# Mutating a minibinder against the Thioclava host attachment protein

The target was the host attachment protein from Thioclava.

Target sequence: MRQPKKTEWIVVMNAASAHVLADAEGSKAVFELEAPHESPRDKAGRSFSSGSPGRRATMAPHGDPDHAPEIAFAHQLCERLEESLGREQFDTLVLVAPPRMLGAMRDAMSAALAARVSREIHSNLASLSPRHFREKLQEALKVT

Starting binder sequence: SDLEVRQSRLRLAARNLLKELRAALRANDSRRELERKMREARETFRVIREGMRENGVDSREFERRYHELMRRLQ

Co-folded model of the target and the binder:
Amino acid sequence: MRQPKKTEWIVVMNAASAHVLADAEGSKAVFELEAPHESPRDKAGRSFSSGSPGRRATMAPHGDPDHAPEIAFAHQLCERLEESLGREQFDTLVLVAPPRMLGAMRDAMSAALAARVSREIHSNLASLSPRHFREKLQEALKVT
Amino acid sequence: SDLEVRQSRLRLAARNLLKELRAALRANDSRRELERKMREARETFRVIREGMRENGVDSREFERRYHELMRRLQ
């Protein structure tokens, strides 16, 4: 017997934050995550917020240190999504993110989570004001 | 195209599942942890196989490898 309806969640993210939504209108947030860096950059749209380079820069000799925080954030988000999937809280997942974050998510996902992704949309909506966010999300979801 | 993208994701999910099962064969999981992983793998397998059928991806090699690994995990 097939389930009568499928629950679809929408993940809107960039390198700094992620918003997980239960509806296409973007009005019902399930949860939100902020990347380990404290910056409010995504909400304000600023490009000059002071970062904390810290000891991490001295510990990353030849890898790609600029991508390590994004990779860590993708893993954090995937862990939360996998918990929700294990509780059967959604059936399918739409990802809305810049290409580099979509790549990080693909690398971080378990097979179970990856099997639930129905669509990827290349867009940086997480940096928008709440009002523009809803409008642009609707536009992005209408494109087939 | 949307179909090609979906096919590519299904193949990726299948490869990831087989990799996870191979890793489980090498892990020192408790019996309870292994049984949980096997239940998740069965559900993931069904989702991938159904997706492959719906999107025209040949699943025969994936199914053969999956069943072989699952037998070894029991």

All structures were modeled rather than measured, and every effect on binding is a prediction drawn from them.

## 1. Glu20Trp

Against the target, Glu20Trp made for a worse predicted binder. Glu20, in the binder's first helix, had formed a hydrogen bond to the backbone of target Ala111. With tryptophan there, the binder could not be placed reliably. The rigid indole was probably a poor substitute for a flexible polar side chain, and the starting design remained the baseline.

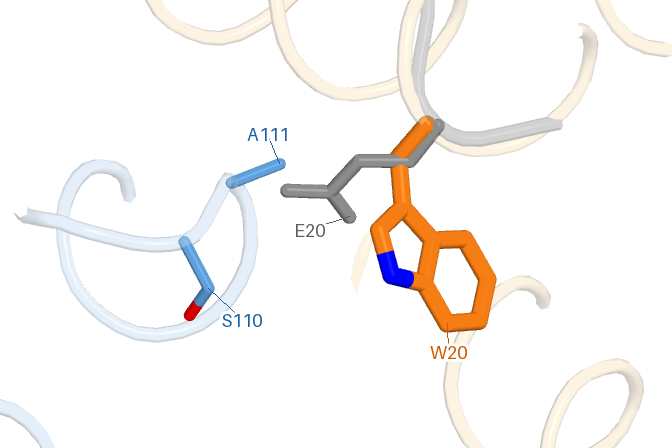
Glu20Trp laid onto the earlier pose near target Ser110 and Ala111, with the old side chain gray, the new one orange and target residues blue. Throughout, dashed lines are the polar contacts of just the one model drawn; the text goes by what most predictions agree on, which may be fewer bonds.

## 2. Val5Thr and Asn16Val

With Val5Thr and Asn16Val, both in the first helix, predicted binding improved greatly. Position 5 had no steady contact before or after, while valine, like asparagine, lay against target Ala111 from position 16. A nonpolar neighbor may suit that alanine better, but neither mutation was tested alone. Binder Arg9 also exchanged its salt bridge with target Glu120 for a hydrogen bond to the backbone of target Ser118. Both mutations entered the baseline.

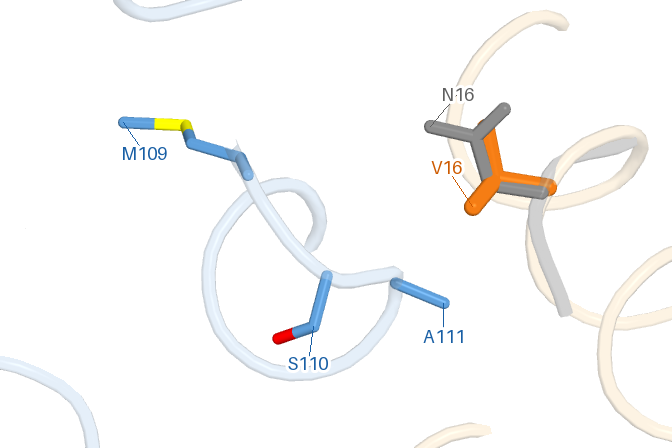
Asn16Val beside target Met109, Ser110 and Ala111.

## 3. Leu17Ile and Val47Ile

For Leu17Ile with Val47Ile, the computed verdict was strongly detrimental. Binder Leu17 had touched target Ala111, and Val47, in the second helix, had rested against target Ala115 and Arg116. No dependable arrangement emerged for the variant. Both replacements were hydrophobic, which suggests that shape mattered at one or both sites. Neither was kept.

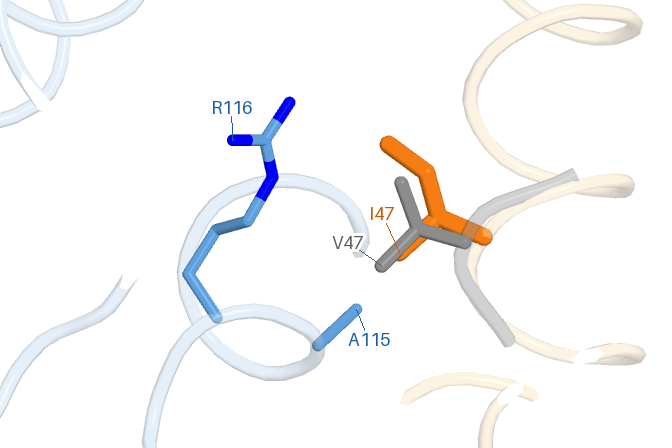
Val47Ile beside target Ala115 and Arg116.

## 4. Leu18Pro

When it came to Leu18Pro, modeled binding got better. This first-helix position made no steady target contact with either side chain. Elsewhere, binder Asp2 and Thr5 came against target Arg119, with Asp2 forming a salt bridge. Binder Arg9 lost its hydrogen bond to target Ser118, and binder Ile48 drew back from target Ala115.

Proline usually disturbs a helix, and it may have adjusted how this one met the target, although the contacts do not establish that. The mutation was carried forward.

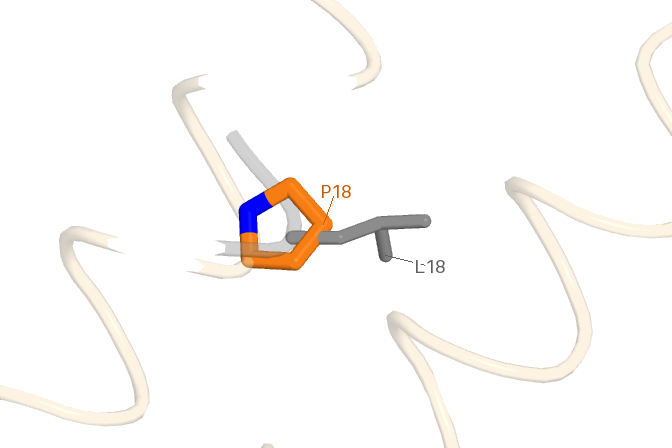
Leu18Pro, with no target residue close enough to be drawn.

## 5. Ala13Leu and Ile48Val

Together, Ala13Leu and Ile48Val made for a far worse binder in the prediction. Ala13 of the first helix had nestled among target Ala111, Ala114 and Ala115, whereas Ile48 of the second had only grazed Ala115. The variant had no convincing binding mode. Crowding by leucine was a plausible cause, though the pairing left this unproven. The baseline stood.

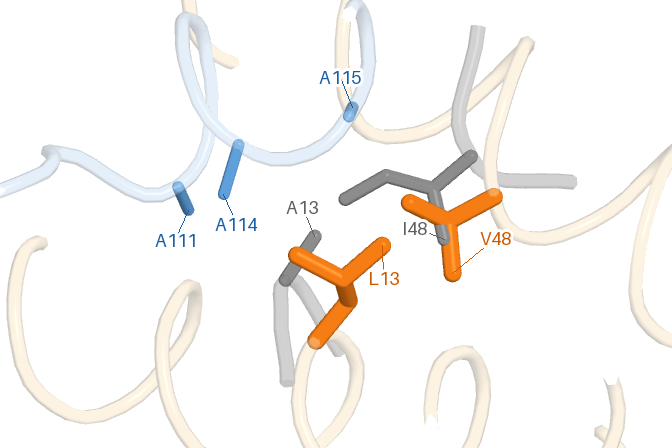
Ala13Leu and Ile48Val with target Ala111, Ala114 and Ala115.

## 6. Glu20Val and Thr44Leu

With Glu20Val and Thr44Leu, expected binding worsened sharply. Binder Glu20 had touched target Ser110 and bonded to the backbone of Ala111, while Thr44, in the second helix, had lain against target Ala111 and Ala112. The new complex was too uncertain to interpret. Lost hydrogen bonding, added bulk or both could have been responsible, and the pair was dropped.

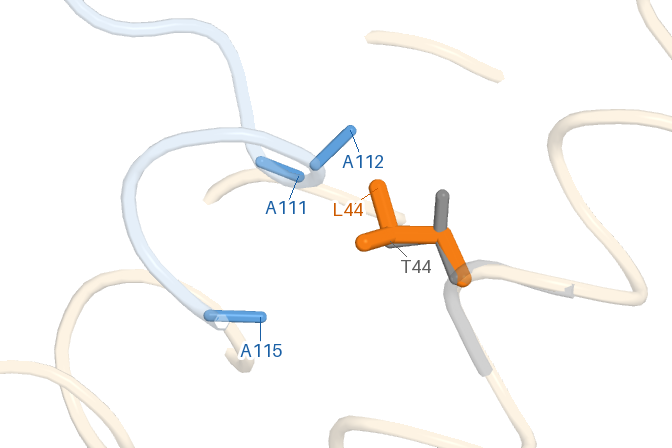
Thr44Leu laid onto the earlier pose near target Ala111, Ala112 and Ala115.

## 7. Glu20Leu

The computed verdict on Glu20Leu alone was strongly detrimental. Where glutamate had met target Ser110 and the Ala111 backbone, leucine left the binder without a trustworthy placement. Aromatic and aliphatic replacements had now each fared poorly on their own, suggesting that hydrophobic surface could not stand in for glutamate's polar interaction. The baseline kept Glu20.

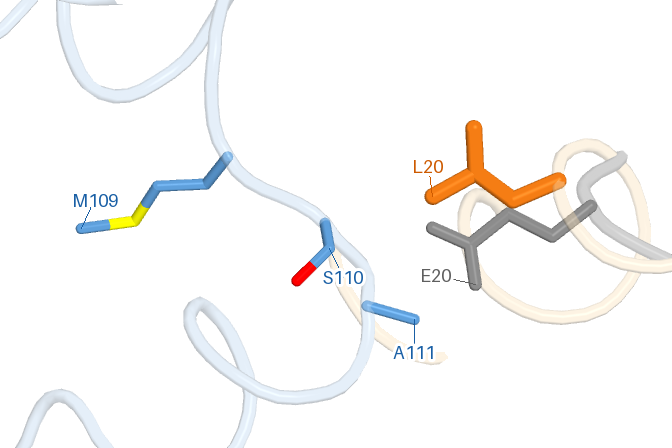
Glu20Leu laid onto the earlier pose near target Met109, Ser110 and Ala111.

## 8. Arg9Tyr

As for Arg9Tyr, predicted binding got much better. In the first helix, arginine had contacted target Arg106, Val117 and Glu120, forming a salt bridge with Glu120 but holding its positive charge near that of Arg106. Tyrosine kept these neighbors, added target Met109 and Ala114, and formed a hydrogen bond to Glu120.

The neutral ring probably relieved repulsion while covering more nonpolar surface, and its hydroxyl could still offer the glutamate a partner. This design became the baseline.

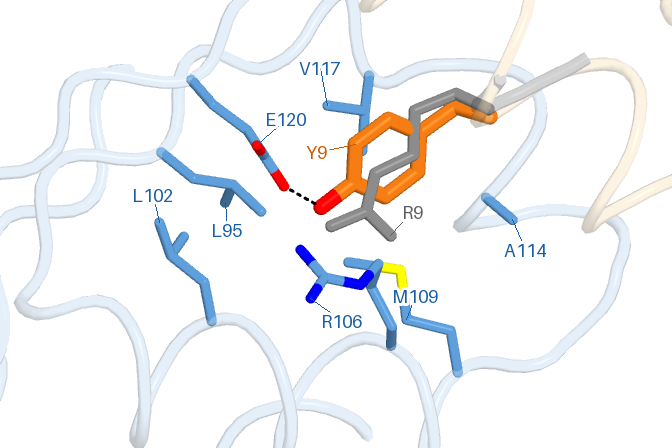
Arg9Tyr among target Leu95, Leu102, Arg106, Met109, Ala114, Val117 and Glu120.

## 9. Thr44Val

Thr44Val made for a much worse modeled binder. Valine touched target Ala111 and Ala112 from the second helix, as threonine had, but the binder shifted on the target. The two side chains are nearly the same size, so threonine's hydroxyl may have mattered, although no hydrogen bond to the target accounted for this. Thr44 was retained.

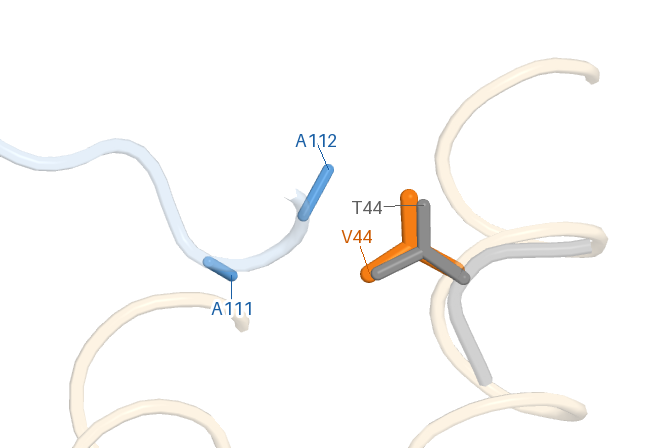
Thr44Val beside target Ala111 and Ala112.

## 10. Ala13Tyr

Predicted binding with Ala13Tyr worsened greatly. The binder's methyl group had fitted against target Ala111, Ala114 and Ala115, and with tyrosine no credible complex was found. Alanines allow helices to approach closely, so a large ring probably had nowhere to go. This single mutation showed that position 13 was sensitive by itself, and the baseline was unchanged.

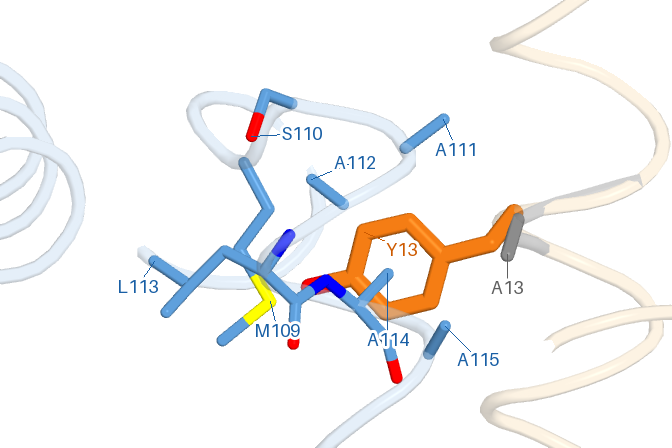
Ala13Tyr laid onto the earlier pose along target Met109 through Ala115.

## 11. Thr5Asp

For Thr5Asp, the computed verdict was essentially inconsequential. Like threonine, aspartate lay against Arg119 and Glu120 on a target strand. It gained a hydrogen bond to the Glu120 backbone but brought a negative charge close to that residue's carboxylate. The two effects may have roughly canceled, and Thr5 stayed in the baseline.

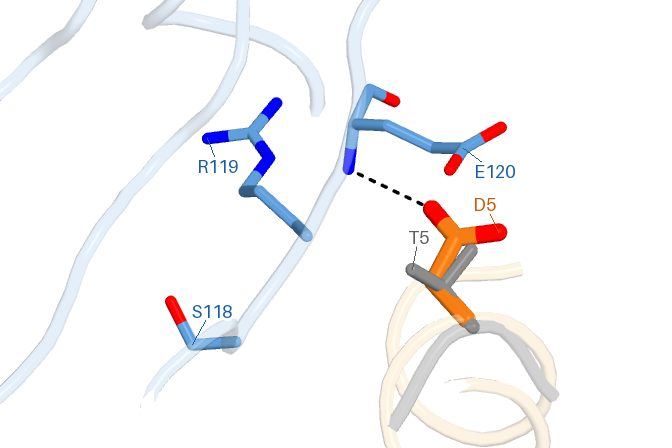
Thr5Asp beside target Ser118, Arg119 and Glu120.

## 12. Asp2Gln

When it came to Asp2Gln, expected binding got far worse. Near the start of the first helix, aspartate had formed a salt bridge with target Arg119, whereas neutral glutamine found no steady partner. The binder moved, separating its Tyr9 from target Met109 and its Val16 from target Ser110. The charge pair seemed to help position the whole helix, and Asp2 was kept.

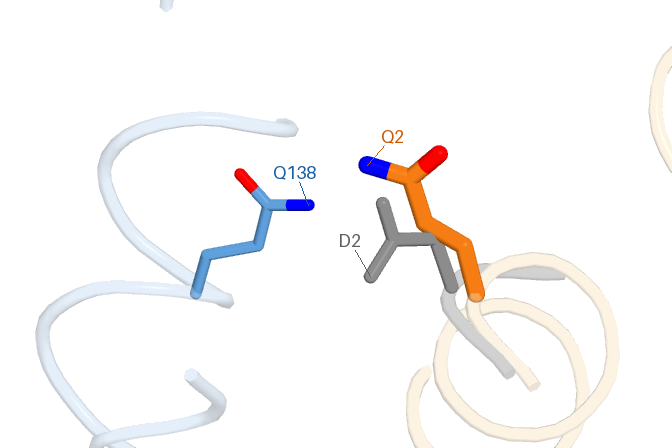
Asp2Gln with target Gln138, the old binder laid onto the new pose.

## 13. Arg6Met

Against the target, Arg6Met made for a far worse predicted binder. From the first helix, arginine had formed hydrogen bonds to the backbone of target Ala115 and Val117. Methionine merely rested against target Ser118. Its side chain cannot donate hydrogen bonds to backbone carbonyls as a guanidinium group can, which probably explained the loss. The mutation was discarded.

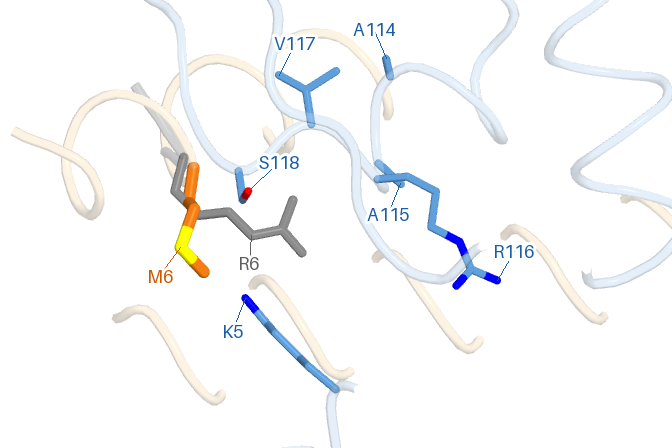
Arg6Met with target Lys5 and Ala114 through Ser118.

## 14. Leu17Ile

With Leu17Ile on its own, modeled binding worsened sharply. Leucine had touched target Ala111, but isoleucine held no lasting contact, and the binder changed position. Its Arg6 lost the backbone bond to target Val117, its Tyr9 left target Arg106, and its Val16 left target Ser110. Branching nearer the backbone apparently spoiled the fit despite an unchanged volume. The baseline retained leucine.

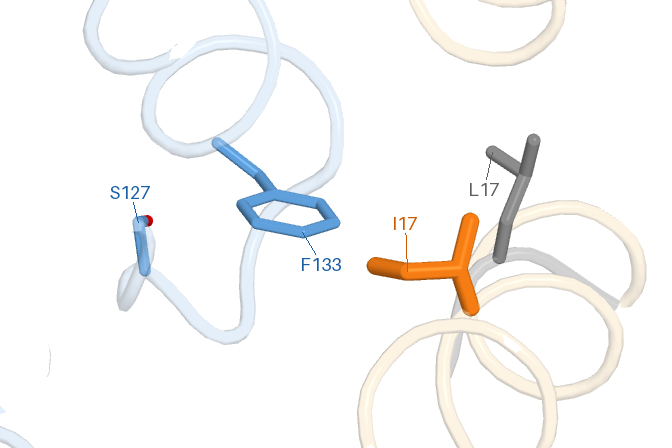
Leu17Ile with target Ser127 and Phe133, the old binder laid onto the new pose.

## 15. Ala13Ile and Ile48Asn

The predicted verdict on Ala13Ile with Ile48Asn was strongly detrimental. Binder Ala13 had sat among target Ala111, Ala114 and Ala115, with binder Ile48 at the fringe near Ala115. The variant could not be positioned with any certainty. This agreed with the other enlargements at position 13, although the polar asparagine might also have contributed. Neither mutation was adopted.

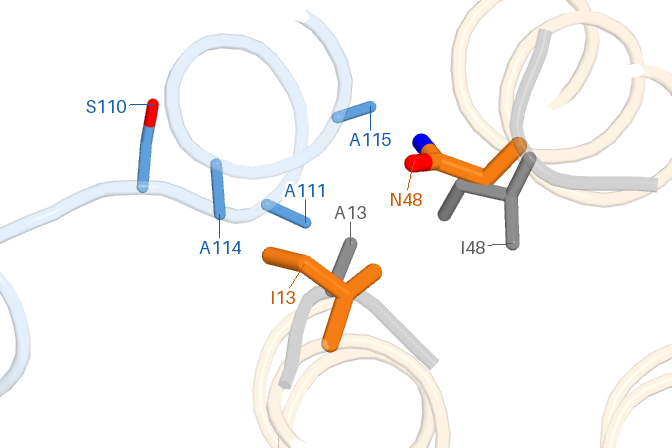
Ala13Ile and Ile48Asn laid onto the earlier pose near target Ser110, Ala111, Ala114 and Ala115.

## 16. Arg6Glu and Glu20Met

In the case of Arg6Glu with Glu20Met, computed binding got much worse. Both original side chains had bonded to the target backbone, Arg6 at Ala115 and Val117, and Glu20 at Ala111. Their replacements yielded no reliable complex. Each position had already been sensitive alone, so either the charge reversal or the loss of polarity might have sufficed. The baseline stood.

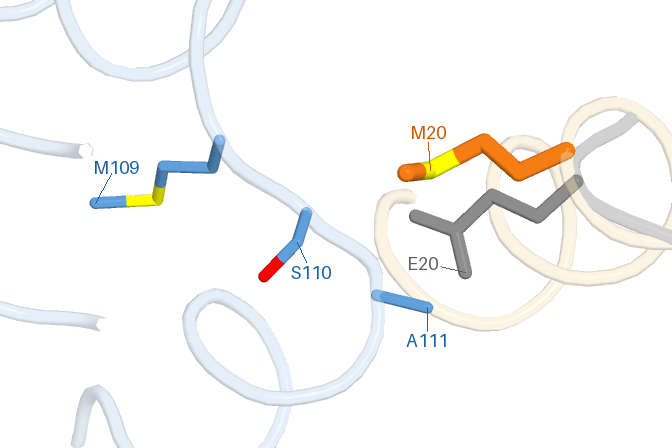
Glu20Met laid onto the earlier pose near target Met109, Ser110 and Ala111.

## 17. Arg6Leu and Tyr9Ile

Arg6Leu with Tyr9Ile made for a far worse binder in the model. Binder Arg6 had held the backbone of target Ala115 and Val117, while binder Tyr9 had reached across target Met109, Ala114 and Val117 and bonded to Glu120. The variant's placement was unresolved. Aliphatic side chains could supply none of those hydrogen bonds, a likely reason, though the two effects were not separated. Both mutations were rejected.

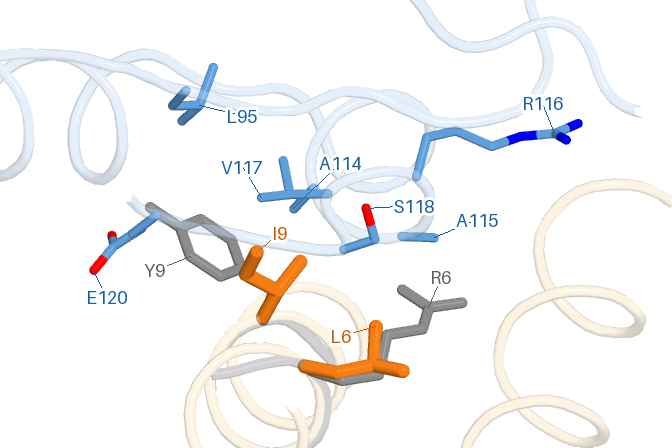
Tyr9Ile and Arg6Leu laid onto the earlier pose near target Leu95, Ala114 through Ser118, and Glu120.

## The final design and the target's preferences

The best was design 8, which carried Val5Thr, Arg9Tyr, Asn16Val and Leu18Pro. It was predicted to bind far better than the starting design, and its interface was modeled with confidence.

Final binder sequence: SDLETRQSYLRLAARVLPKELRAALRANDSRRELERKMREARETFRVIREGMRENGVDSREFERRYHELMRRLQ

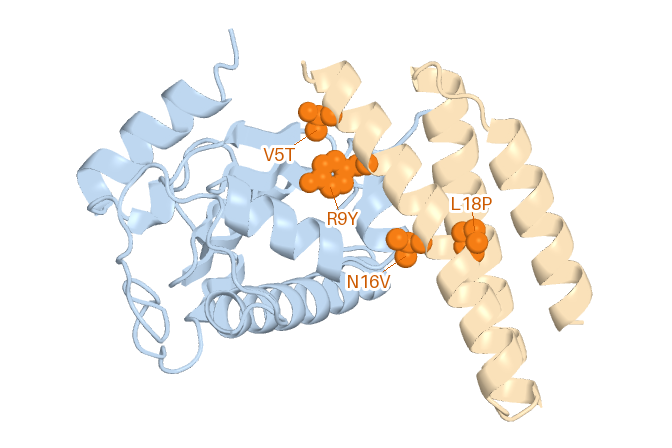
The whole final complex, with the target pale blue, the binder pale orange and side chains that differ from the start as orange spheres.

The predictions favored a close fit to the target's alanine-rich helix, from Ala111 to Ala115. On the binder, this meant a small alanine at position 13, leucine rather than isoleucine at 17, and threonine rather than valine at 44, with Leu12, Val16 and Val47 completing the packing. At position 9, they preferred a neutral aromatic ring able to bond to target Glu120 over a positive charge beside target Arg106.

Around this patch, the models favored polar anchors on the binder: an acid at position 2 for target Arg119, arginine at 6 for the backbone of target Ala115 and Val117, and glutamate at 20 for the backbone of target Ala111. Position 5 accepted threonine or aspartate, and proline at 18 appeared to help indirectly. The changes to avoid, by these predictions, were added bulk at position 13, neutral or hydrophobic replacements for the charged anchors, and even seemingly conservative swaps at positions 17 and 44.